# Substitutions in a nanobody against a plant PUM-HD protein

The target was a PUM-HD domain-containing protein from flowering plants (Mesangiospermae), and the sequence used may represent just one domain of it. The site lay on its N-terminal helices and adjoining loops, where hydrophobic side chains sit among charged ones. All structures and binding outcomes here were predicted by computer, and none was measured in an assay.

Target sequence: MSEITFYSLVVEKCLNLAKEEDRIKIIKELMNSPQFLQILQDAYGNYVIQSALKLCKGALNAALVEAIKPHVPVLWSHPYGKKVILSSSNLKK

Starting nanobody: QVQLVESGGALVQPGGSLRLSCAASGFTSDGVIERWYRQAPGKEREWVAGMFSALGVISYEDSVKGRFTISRDDARNTVYLQMNSLKPEDTAVYYCNVERYGSYWGQGTQVTVSS

Here is the predicted structure of the unmutated complex.
């Protein structure tokens, strides 16, 4: 297993099992991680980000969208990154 | 202030065992991501193992899976890497890393596997 997949698993577990305050913490840390772009383009990580976009509400969802937006030009050219963009109408504009 | 101190590195023969320790201070261990990395001379640092004990997530790089075990002692705020069936390709400086409120690294401990 790669480090990127390991980190993606941690995020996924937090999305599904953690209390809201811990979920918010892990998502904020994810958005500021130097590995964030790699996760967006990972064979497993891209699905975890799509789940985060679906499950996070309000200000946290908006923050996640804003964190992804600078990477959209690179993500369009990547098979897994493209899936993240296509999963959210807020990222297609 | 967060401090990480690795220890336990040594010279061992192939097939031997070592336990590395990473003593942490300056924070509580609640909700942290703990990792071990290694770096051989002239090579990039590579991830070895990771743990998020709050939700029971533990994973290993493929070449060490079944041989290495990451664990922690909450009372001592210490992370361990138990290394069994050591091979010459395991020779490296081993670093622990903790991620919470930023990323923190120890200074490393040398493991040498040689006959």
């Amino acid at each position: 297993m790669s480090e990127i997949t390991f980190y993606s698993l941690v995020v996924e577990k937090c999305l599904n099992l953690a209390k809201e305050e811990d979920r918010i913490k892990i998502i904020k840390e994810l958005m500021n991680s130097p590995q964030f772009l790699q996760i967006l383009q990972d064979a497993y990580g891209n699905y975890v980000i799509q789940s985060a976009l679906k499950l996070c509400k309000g200000a946290l969802n908006a923050a996640l969208v804003e964190a992804i937006k600078p990477h959209v030009p690179v993500l369009w050219s990547h098979p897994y990154g493209k899936k993240v963009i296509l999963s959210s109408s807020n990222l297609k504009k | 202030q967060v401090q990480l101190v690795e220890s336990g590195g040594a010279l061992v023969q192939p097939g031997g065992s070592l336990r590395l320790s990473c003593a942490a201070s300056g924070f509580t261990s609640d909700g942290v991501i703990e990792r071990w990395y290694r770096q051989a001379p002239g090579k990039e640092r590579e991830w070895v193992a990771g743990m998020f004990s709050a939700l029971g997530v533990i994973s290993y790089e493929d070449s060490v899976k079944g041989r290495f075990t990451i664990s922690r002692d909450d009372a001592r705020n210490t992370v361990y890497l138990q290394m069994n069936s050591l091979k010459p390709e395991d020779t490296a400086v081993y670093y622990c890393n903790v991620e919470r409120y930023g990323s923190y690294w120890g200074q490393g401990t040398q493991v040498t596997v040689s006959s």

Residues are numbered sequentially along each chain, without an antibody numbering scheme. In the starting model, the nanobody's Ile33 in CDR1 and Phe52, Leu55 and Val57 in CDR2 together covered the target's Phe6, Tyr7, Val10, Lys13 and Cys14. Its Arg35 formed a salt bridge with the target's Glu3, while framework residues held the target's N-terminus.

Every substitution was made in the nanobody. Each variant was built on, and compared with, the best design so far, called the template.

## Lys35, Arg50, Met55 and Thr101

With lysine in place of Arg35, arginine in place of Gly50, methionine in place of Leu55 and threonine in place of Tyr101, computed binding went down sharply. No reliable pose emerged. In the template, Leu55 lay against the target's Lys13 and Cys14, and Gly50 and Tyr101 grazed its Phe6 and Glu29, respectively. Arginine may have been too bulky at position 50, or lysine may have disturbed the salt bridge.

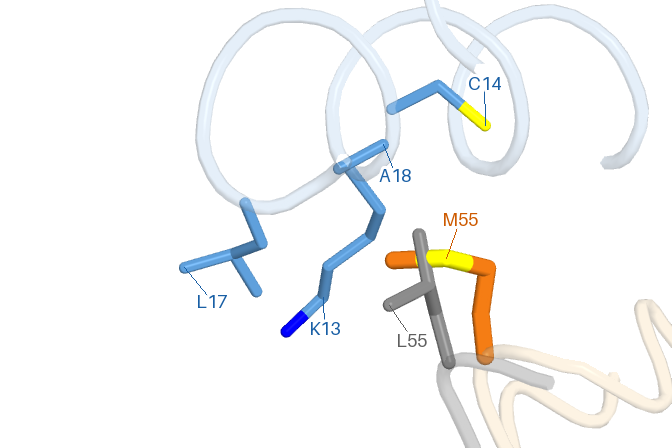
Methionine in place of Leu55, overlaid on the template's pose near target Lys13, Cys14, Leu17 and Ala18, with the old side chain gray, the new one orange and target residues blue. The close-ups each come from a single predicted structure, whose polar contacts are dashed; the discussion ignores those that don't recur across predictions.

## Asn54 and Asn100

Asparagine in place of both Ala54 in CDR2 and Arg100 in CDR3 was predicted to improve binding. Arg100 had held a positive charge near the target's Lys25, whereas neutral Asn100 hydrogen-bonded to that lysine, plausibly turning repulsion into attraction. Asn54 brushed the target's Asp22, where alanine had made no steady contact. The nanobody's Glu99 also gained a hydrogen bond to the target's Tyr7 and packing against its Glu29. This variant became the template.

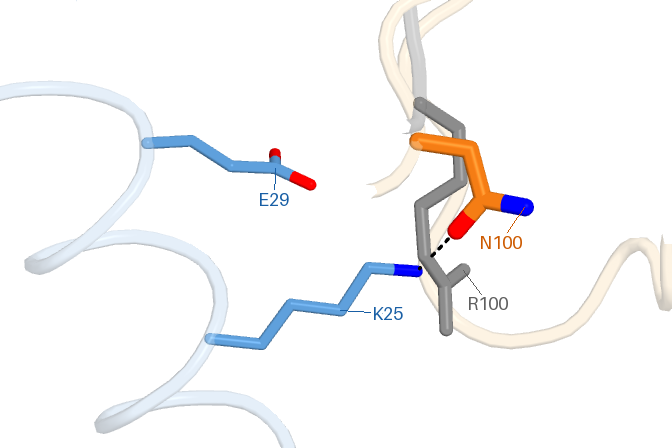
Asparagine in place of Arg100, with target Lys25 and Glu29.

## Ile55 and Tyr102

The modelled interaction got much weaker with isoleucine in place of Leu55 and tyrosine in place of Gly102 in CDR3. Leucine now spanned the target's Lys13, Cys14, Leu17 and Ala18, but isoleucine, which branches closer to the backbone, reached only Lys13 and Cys14. Tyr102, like glycine, found no lasting partner. The nanobody's Ile33 also left the target's Val10, and Glu99 lost its hydrogen bond.

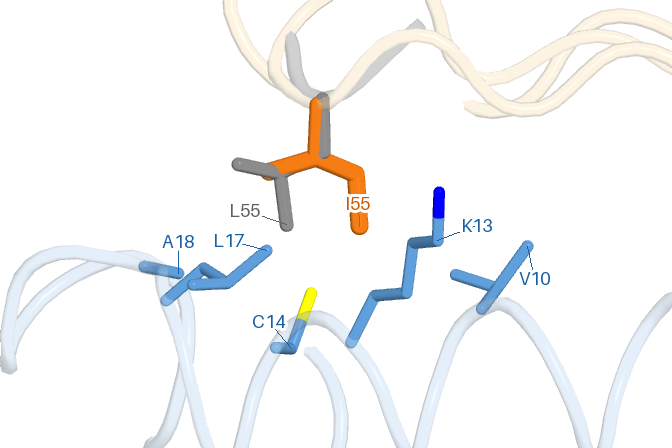
Isoleucine in place of Leu55, with target Val10, Lys13, Cys14, Leu17 and Ala18.

## Ile32 and Ile55

Isoleucine in place of both Val32 in CDR1 and Leu55 was expected to reduce affinity greatly. Ile32 gave up valine's light contact with the target's Lys25, and Ile55 retained only the target's Lys13. Isoleucine again seemed a poorer fit for leucine's patch on this template, although position 32 may have shared the cost.

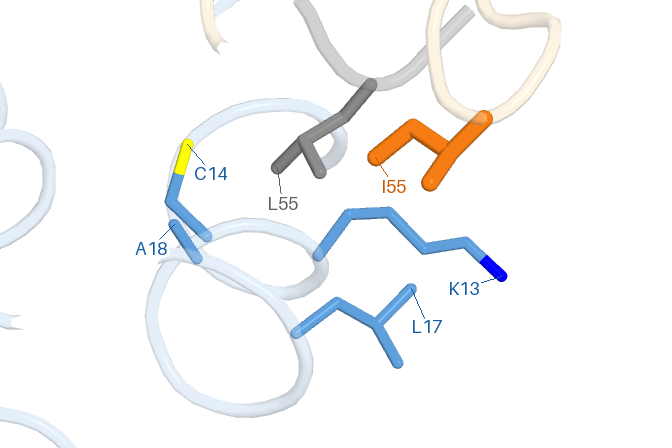
Isoleucine in place of Leu55, with target Lys13, Cys14, Leu17 and Ala18.

## Tyr32 and Leu50

Tyrosine in place of Val32 and leucine in place of Gly50 sent computed binding far down, leaving no dependable pose. The original residues had only skimmed the target's Lys25 and Phe6, respectively. Both replacements were larger, so crowding was a possible cause: a position with little contact need not have room to spare.

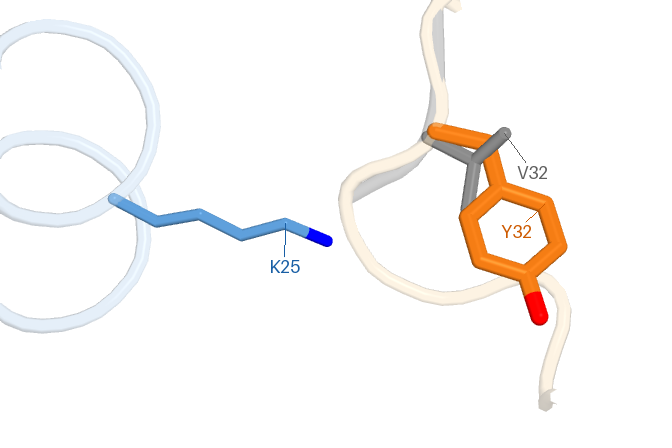
Tyrosine in place of Val32, overlaid on the template's pose beside target Lys25.

## Ile32 and Tyr102

Isoleucine in place of Val32, paired with tyrosine in place of Gly102, was predicted to impair binding severely. Ile32 grazed the target's Lys25 just as valine had, and position 102 still made no steady contact. The contacts did not explain the loss.

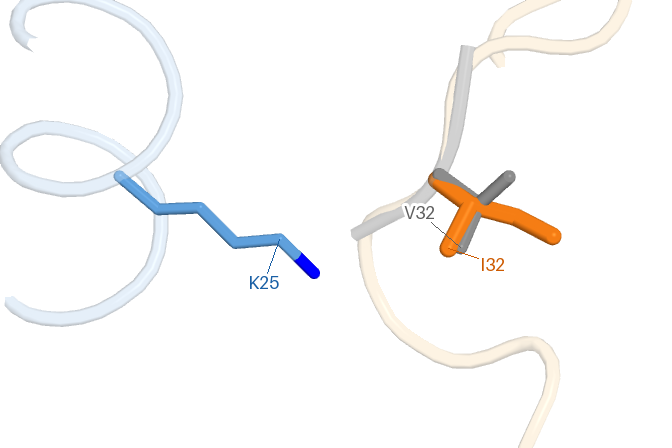
Isoleucine in place of Val32, beside target Lys25.

## Val52, Ile55, Gly99 and Tyr102

With valine in place of Phe52, isoleucine in place of Leu55, glycine in place of Glu99 and tyrosine in place of Gly102, the modelled interaction got stronger. Val52 kept phenylalanine's contacts with the target's Val10 and Ile26 but released Cys14. Ile55 exchanged the target's Leu17 for Ile26, keeping Lys13, Cys14 and Ala18. Gly99 removed a negative charge beside the target's Glu29, and Tyr102 now packed against the target's Asn32 and Pro34.

CDR1 changed its grip too. Gly31 lost a backbone hydrogen bond to the target's Lys25, and Ile33 left the target's Val10 and Ile26. In exchange, Val32 settled against Ile26, and both Val32 and Ile33 made backbone hydrogen bonds to the target's Glu29.

Ile55 and Tyr102 had fared badly together before, so the smaller residues at 52 and 99, singly or jointly, probably allowed them to fit. All four substitutions entered the template.

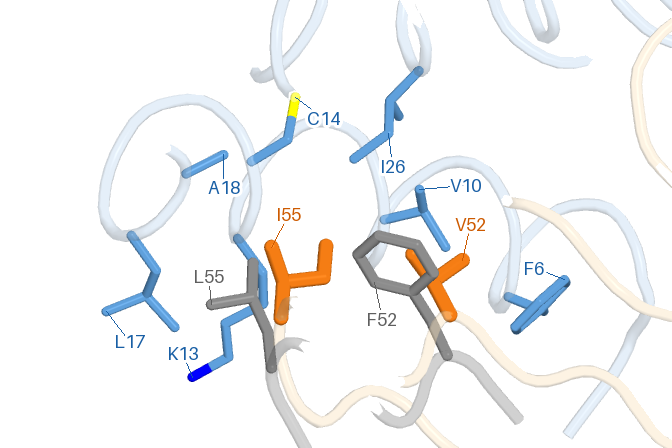
Isoleucine in place of Leu55 and valine in place of Phe52, with target residues including Val10, Lys13, Cys14, Ala18 and Ile26.

## Ala54 and Asp102

Alanine in place of Asn54 and aspartate in place of Tyr102 left computed binding about the same. Ala54 rested against the target's Asp22 where asparagine had formed a hydrogen bond, and Asp102 kept the target's Pro34 but lost Asn32. Unless the effects cancelled, neither that hydrogen bond nor the aromatic ring was essential. The template was retained.

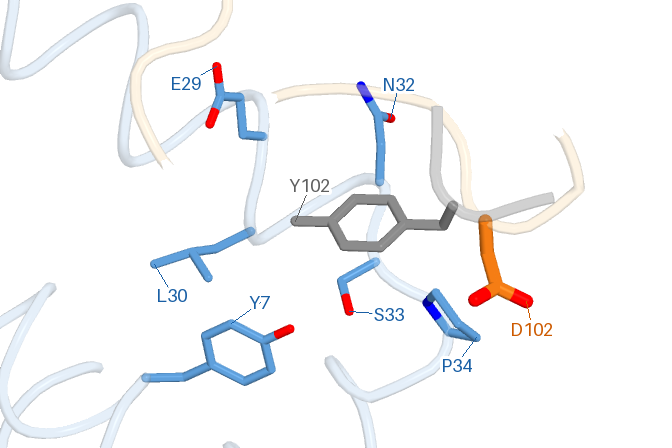
Aspartate in place of Tyr102, with target residues including Glu29, Asn32, Ser33 and Pro34.

## Pro32 and Tyr33

Proline in place of Val32 and tyrosine in place of Ile33 were expected to reduce affinity substantially. Both backbone hydrogen bonds to the target's Glu29 vanished, as did valine's packing against Lys25 and Ile26. Tyr33 kept the target's Phe6 but left Leu30, contacting Tyr7 and hydrogen-bonding to Glu3 instead. The nanobody's Tyr102 gained a hydrogen bond to the target's Tyr7 as Arg35 lost one. Proline has no backbone NH to donate and tyrosine needs more space, so either could have unseated CDR1.

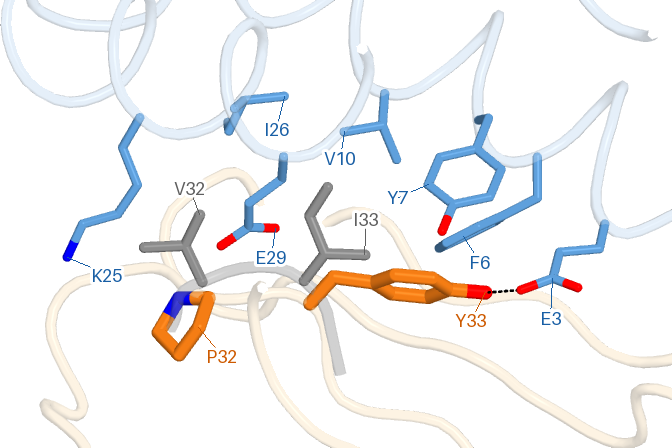
Tyrosine in place of Ile33 and proline in place of Val32, with target residues including Glu3, Phe6, Tyr7, Lys25 and Glu29.

## Ala32 and Thr59

Computed binding fell steeply with alanine in place of Val32 and threonine in place of Ser59 in CDR2. Ala32 preserved the backbone hydrogen bond to the target's Glu29 but no longer packed against Lys25 and Ile26. Thr59 met the target's Lys13, whereas serine had met Met1 and Phe6. Asn54 also lost the target's Asp22, and Ile55 lost its Ala18 and Ile26, suggesting that CDR2 had slipped.

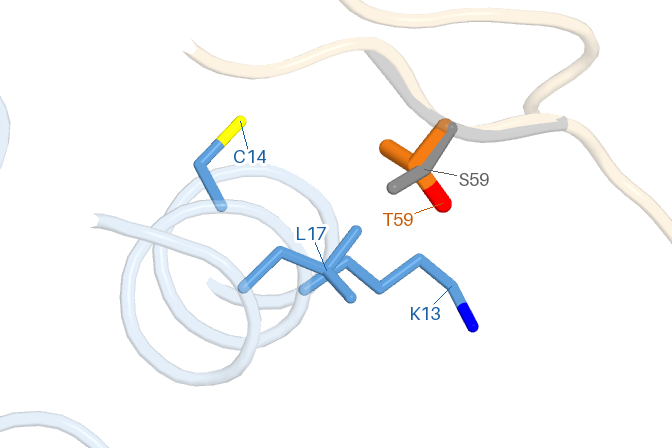
Threonine in place of Ser59, with the template overlaid on the variant's pose near target Lys13, Cys14 and Leu17.

## Met33 and Arg102

Methionine in place of Ile33 and arginine in place of Tyr102 made the modelled interaction far weaker. Met33 kept the target's Phe6 but traded Glu29 and Leu30 for Tyr7 and Val10, and both backbone hydrogen bonds to Glu29 disappeared. Arg102 held none of tyrosine's contacts. Compact, branched isoleucine may have positioned CDR1 better than flexible methionine, though arginine could also have contributed.

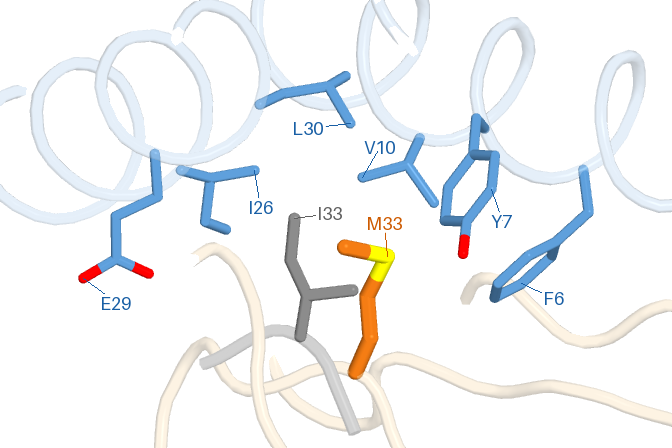
Methionine in place of Ile33, with target Phe6, Tyr7, Val10, Ile26, Glu29 and Leu30.

## Glu31, Ala57, His100 and Leu102

Glutamate in place of Gly31, alanine in place of Val57, histidine in place of Asn100 and leucine in place of Tyr102 were predicted to impair binding heavily. Valine had packed against the target's Phe6, Leu9, Val10 and Lys13, while alanine reached only Val10, a likely loss of hydrophobic burial. Glu31 grazed the target's Glu29 as glycine had, but added a like charge. His100 packed against the target's Asn32, which asparagine had only brushed, and Leu102 kept just the target's Pro34.

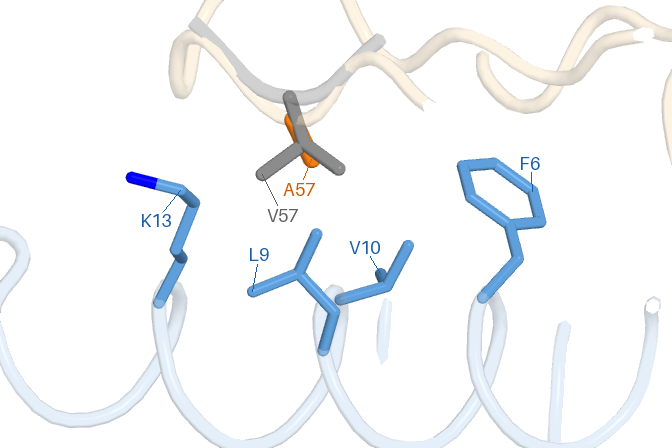
Alanine in place of Val57, with target Phe6, Leu9, Val10 and Lys13.

## Val59 and Trp102

With valine in place of Ser59 and tryptophan in place of Tyr102, computed binding went down. The pose shifted: Val59 left the target's Met1 and lay against Phe6, Val10 and Lys13. Trp102 abandoned the target's Asn32 and Pro34 for Glu3, Ile4, Tyr7 and Gln35, and hydrogen-bonded to its Ser33. The nanobody's Ile33 changed partners, and Arg35 lost its hydrogen bond to the target's Tyr7. The new contacts apparently did not repay those displaced.

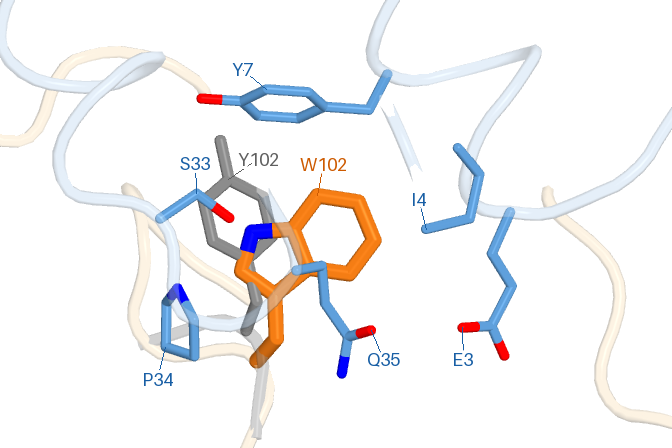
Tryptophan in place of Tyr102, with the template overlaid on the variant's pose near target Glu3, Ile4, Tyr7, Ser33, Pro34 and Gln35.

## Leu32, Ala50, Pro55 and Arg99

The modelled interaction weakened drastically with leucine in place of Val32, alanine in place of Gly50, proline in place of Ile55 and arginine in place of Gly99. No credible pose remained to inspect. Proline may have distorted CDR2 where isoleucine had fitted against the target's Cys14 and Ile26. The other substitutions added bulk near the target's Glu29 and Phe6, and could equally have been responsible.

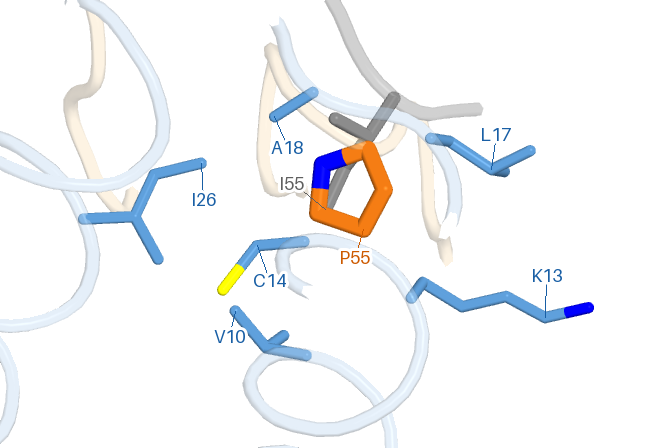
Proline in place of Ile55, overlaid on the template's pose near target residues including Lys13, Cys14, Ala18 and Ile26.

## Ile32, Leu52, Arg100 and Ser102

Isoleucine in place of Val32, leucine in place of Val52, arginine in place of Asn100 and serine in place of Tyr102 were expected to reduce affinity by a wide margin. Ile32 lost valine's packing and backbone hydrogen bond, merely skimming the target's Glu29. Leu52 kept the target's Ile26 but lost Val10, and Ile55 came away from Ile26, as though the larger residues had spoiled a close fit. Arg100 only grazed the target's Glu29, while Ser102 replaced tyrosine's packing with a hydrogen bond to the backbone of the target's Asn32.

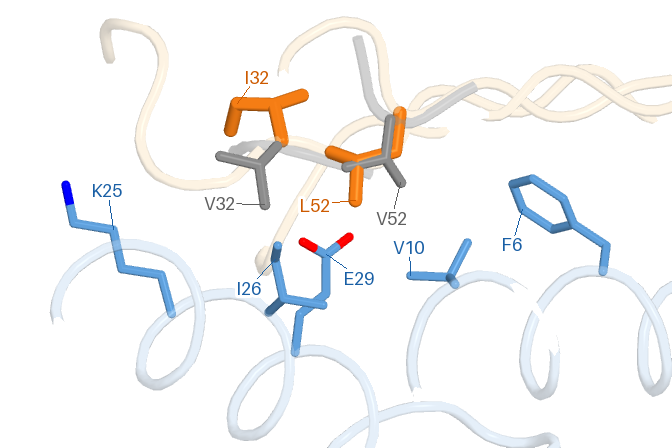
Isoleucine in place of Val32 and leucine in place of Val52, with target Phe6, Val10, Lys25, Ile26 and Glu29.

## Pro31 and Asp100

Proline in place of Gly31 and aspartate in place of Asn100 were expected to enhance affinity. Asparagine had only brushed the target's Glu29 and Asn32, whereas Asp100 packed against both and hydrogen-bonded to Asn32. That bond may have outweighed the cost of placing an acid near Glu29. Pro31 touched the target as lightly as glycine had, but may have stiffened CDR1 in a useful shape. The pair was carried into the template.

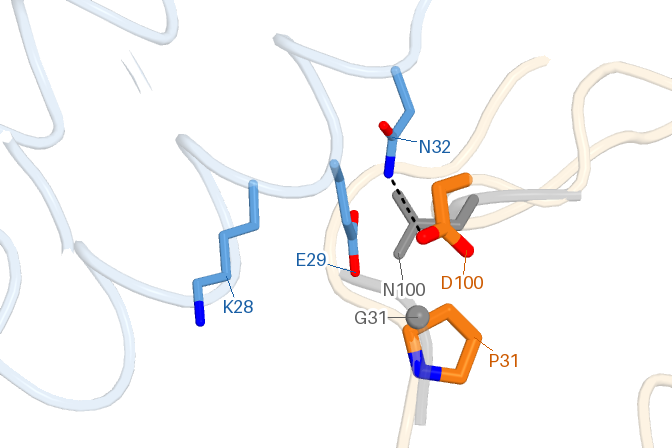
Aspartate in place of Asn100 and proline in place of Gly31, with target Lys28, Glu29 and Asn32.

## Trp30 and Leu57

Tryptophan in place of Asp30 in CDR1 and leucine in place of Val57 brought computed binding down a long way. Trp30 kept the backbone hydrogen bond to the target's Lys25, and Leu57 kept all of valine's partners. The recognizable losses lay elsewhere: Ile33 stopped packing against the target's Glu29, Asn54 lost its Asp22, and Ile55 lost its Cys14. Added bulk may have displaced the loops, and removing a negative charge near Lys25 may also have mattered.

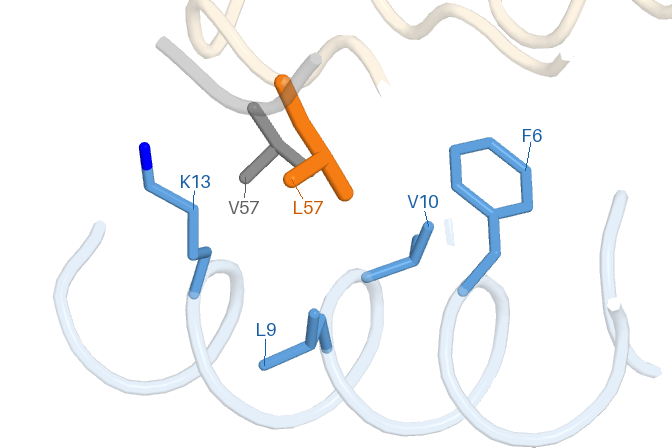
Leucine in place of Val57, with target Phe6, Leu9, Val10 and Lys13.

## The resulting design

The best design was the template carrying Pro31, Val52, Asn54, Ile55, Gly99, Asp100 and Tyr102. Its predicted binding was far stronger than that of the starting nanobody, and its interface was modelled with confidence.

Final nanobody: QVQLVESGGALVQPGGSLRLSCAASGFTSDPVIERWYRQAPGKEREWVAGMVSNIGVISYEDSVKGRFTISRDDARNTVYLQMNSLKPEDTAVYYCNVGDYYSYWGQGTQVTVSS

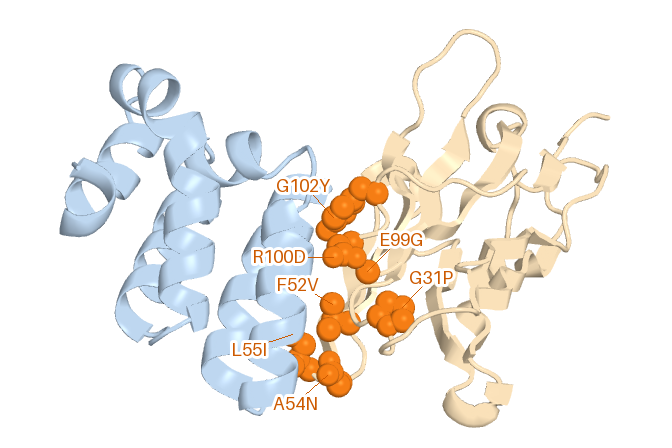
The whole final complex, with the target pale blue, the nanobody pale orange and side chains that differ from the start shown as orange spheres.

## What this target wants from a binder

The predictions favored closely fitted aliphatic side chains at the center. The nanobody's Val32, Ile33, Val52, Ile55 and Val57 covered the target's Phe6, Leu9, Val10, Cys14, Ile26 and Leu30, with Ile55 succeeding only alongside Val52 and Gly99. CDR1 added backbone hydrogen bonds from Asp30 to the target's Lys25, and from Val32 and Ile33 to its Glu29.

Polar and aromatic residues held the edges. The nanobody's Arg35 bonded to the target's Tyr7, Tyr37 to its Glu3, and Tyr60 and Asp62 to the backbone of its Met1, while Trp47 and Ser59 packed against its Phe6. In CDR3, the models favored glycine at 99, a short polar residue at 100 facing the target's Asn32, and tyrosine at 102 against its Pro34. Positions 54 and 102 showed some tolerance, accepting alanine and aspartate together.

The predictions argued against like charges near the target's Lys25, against any side chain at the nanobody's position 50, and against the replacements tried for Val32, Ile33, Val57 and Ser59. Because substitutions always came in groups, these preferences were inferences, and they could change with the surrounding residues.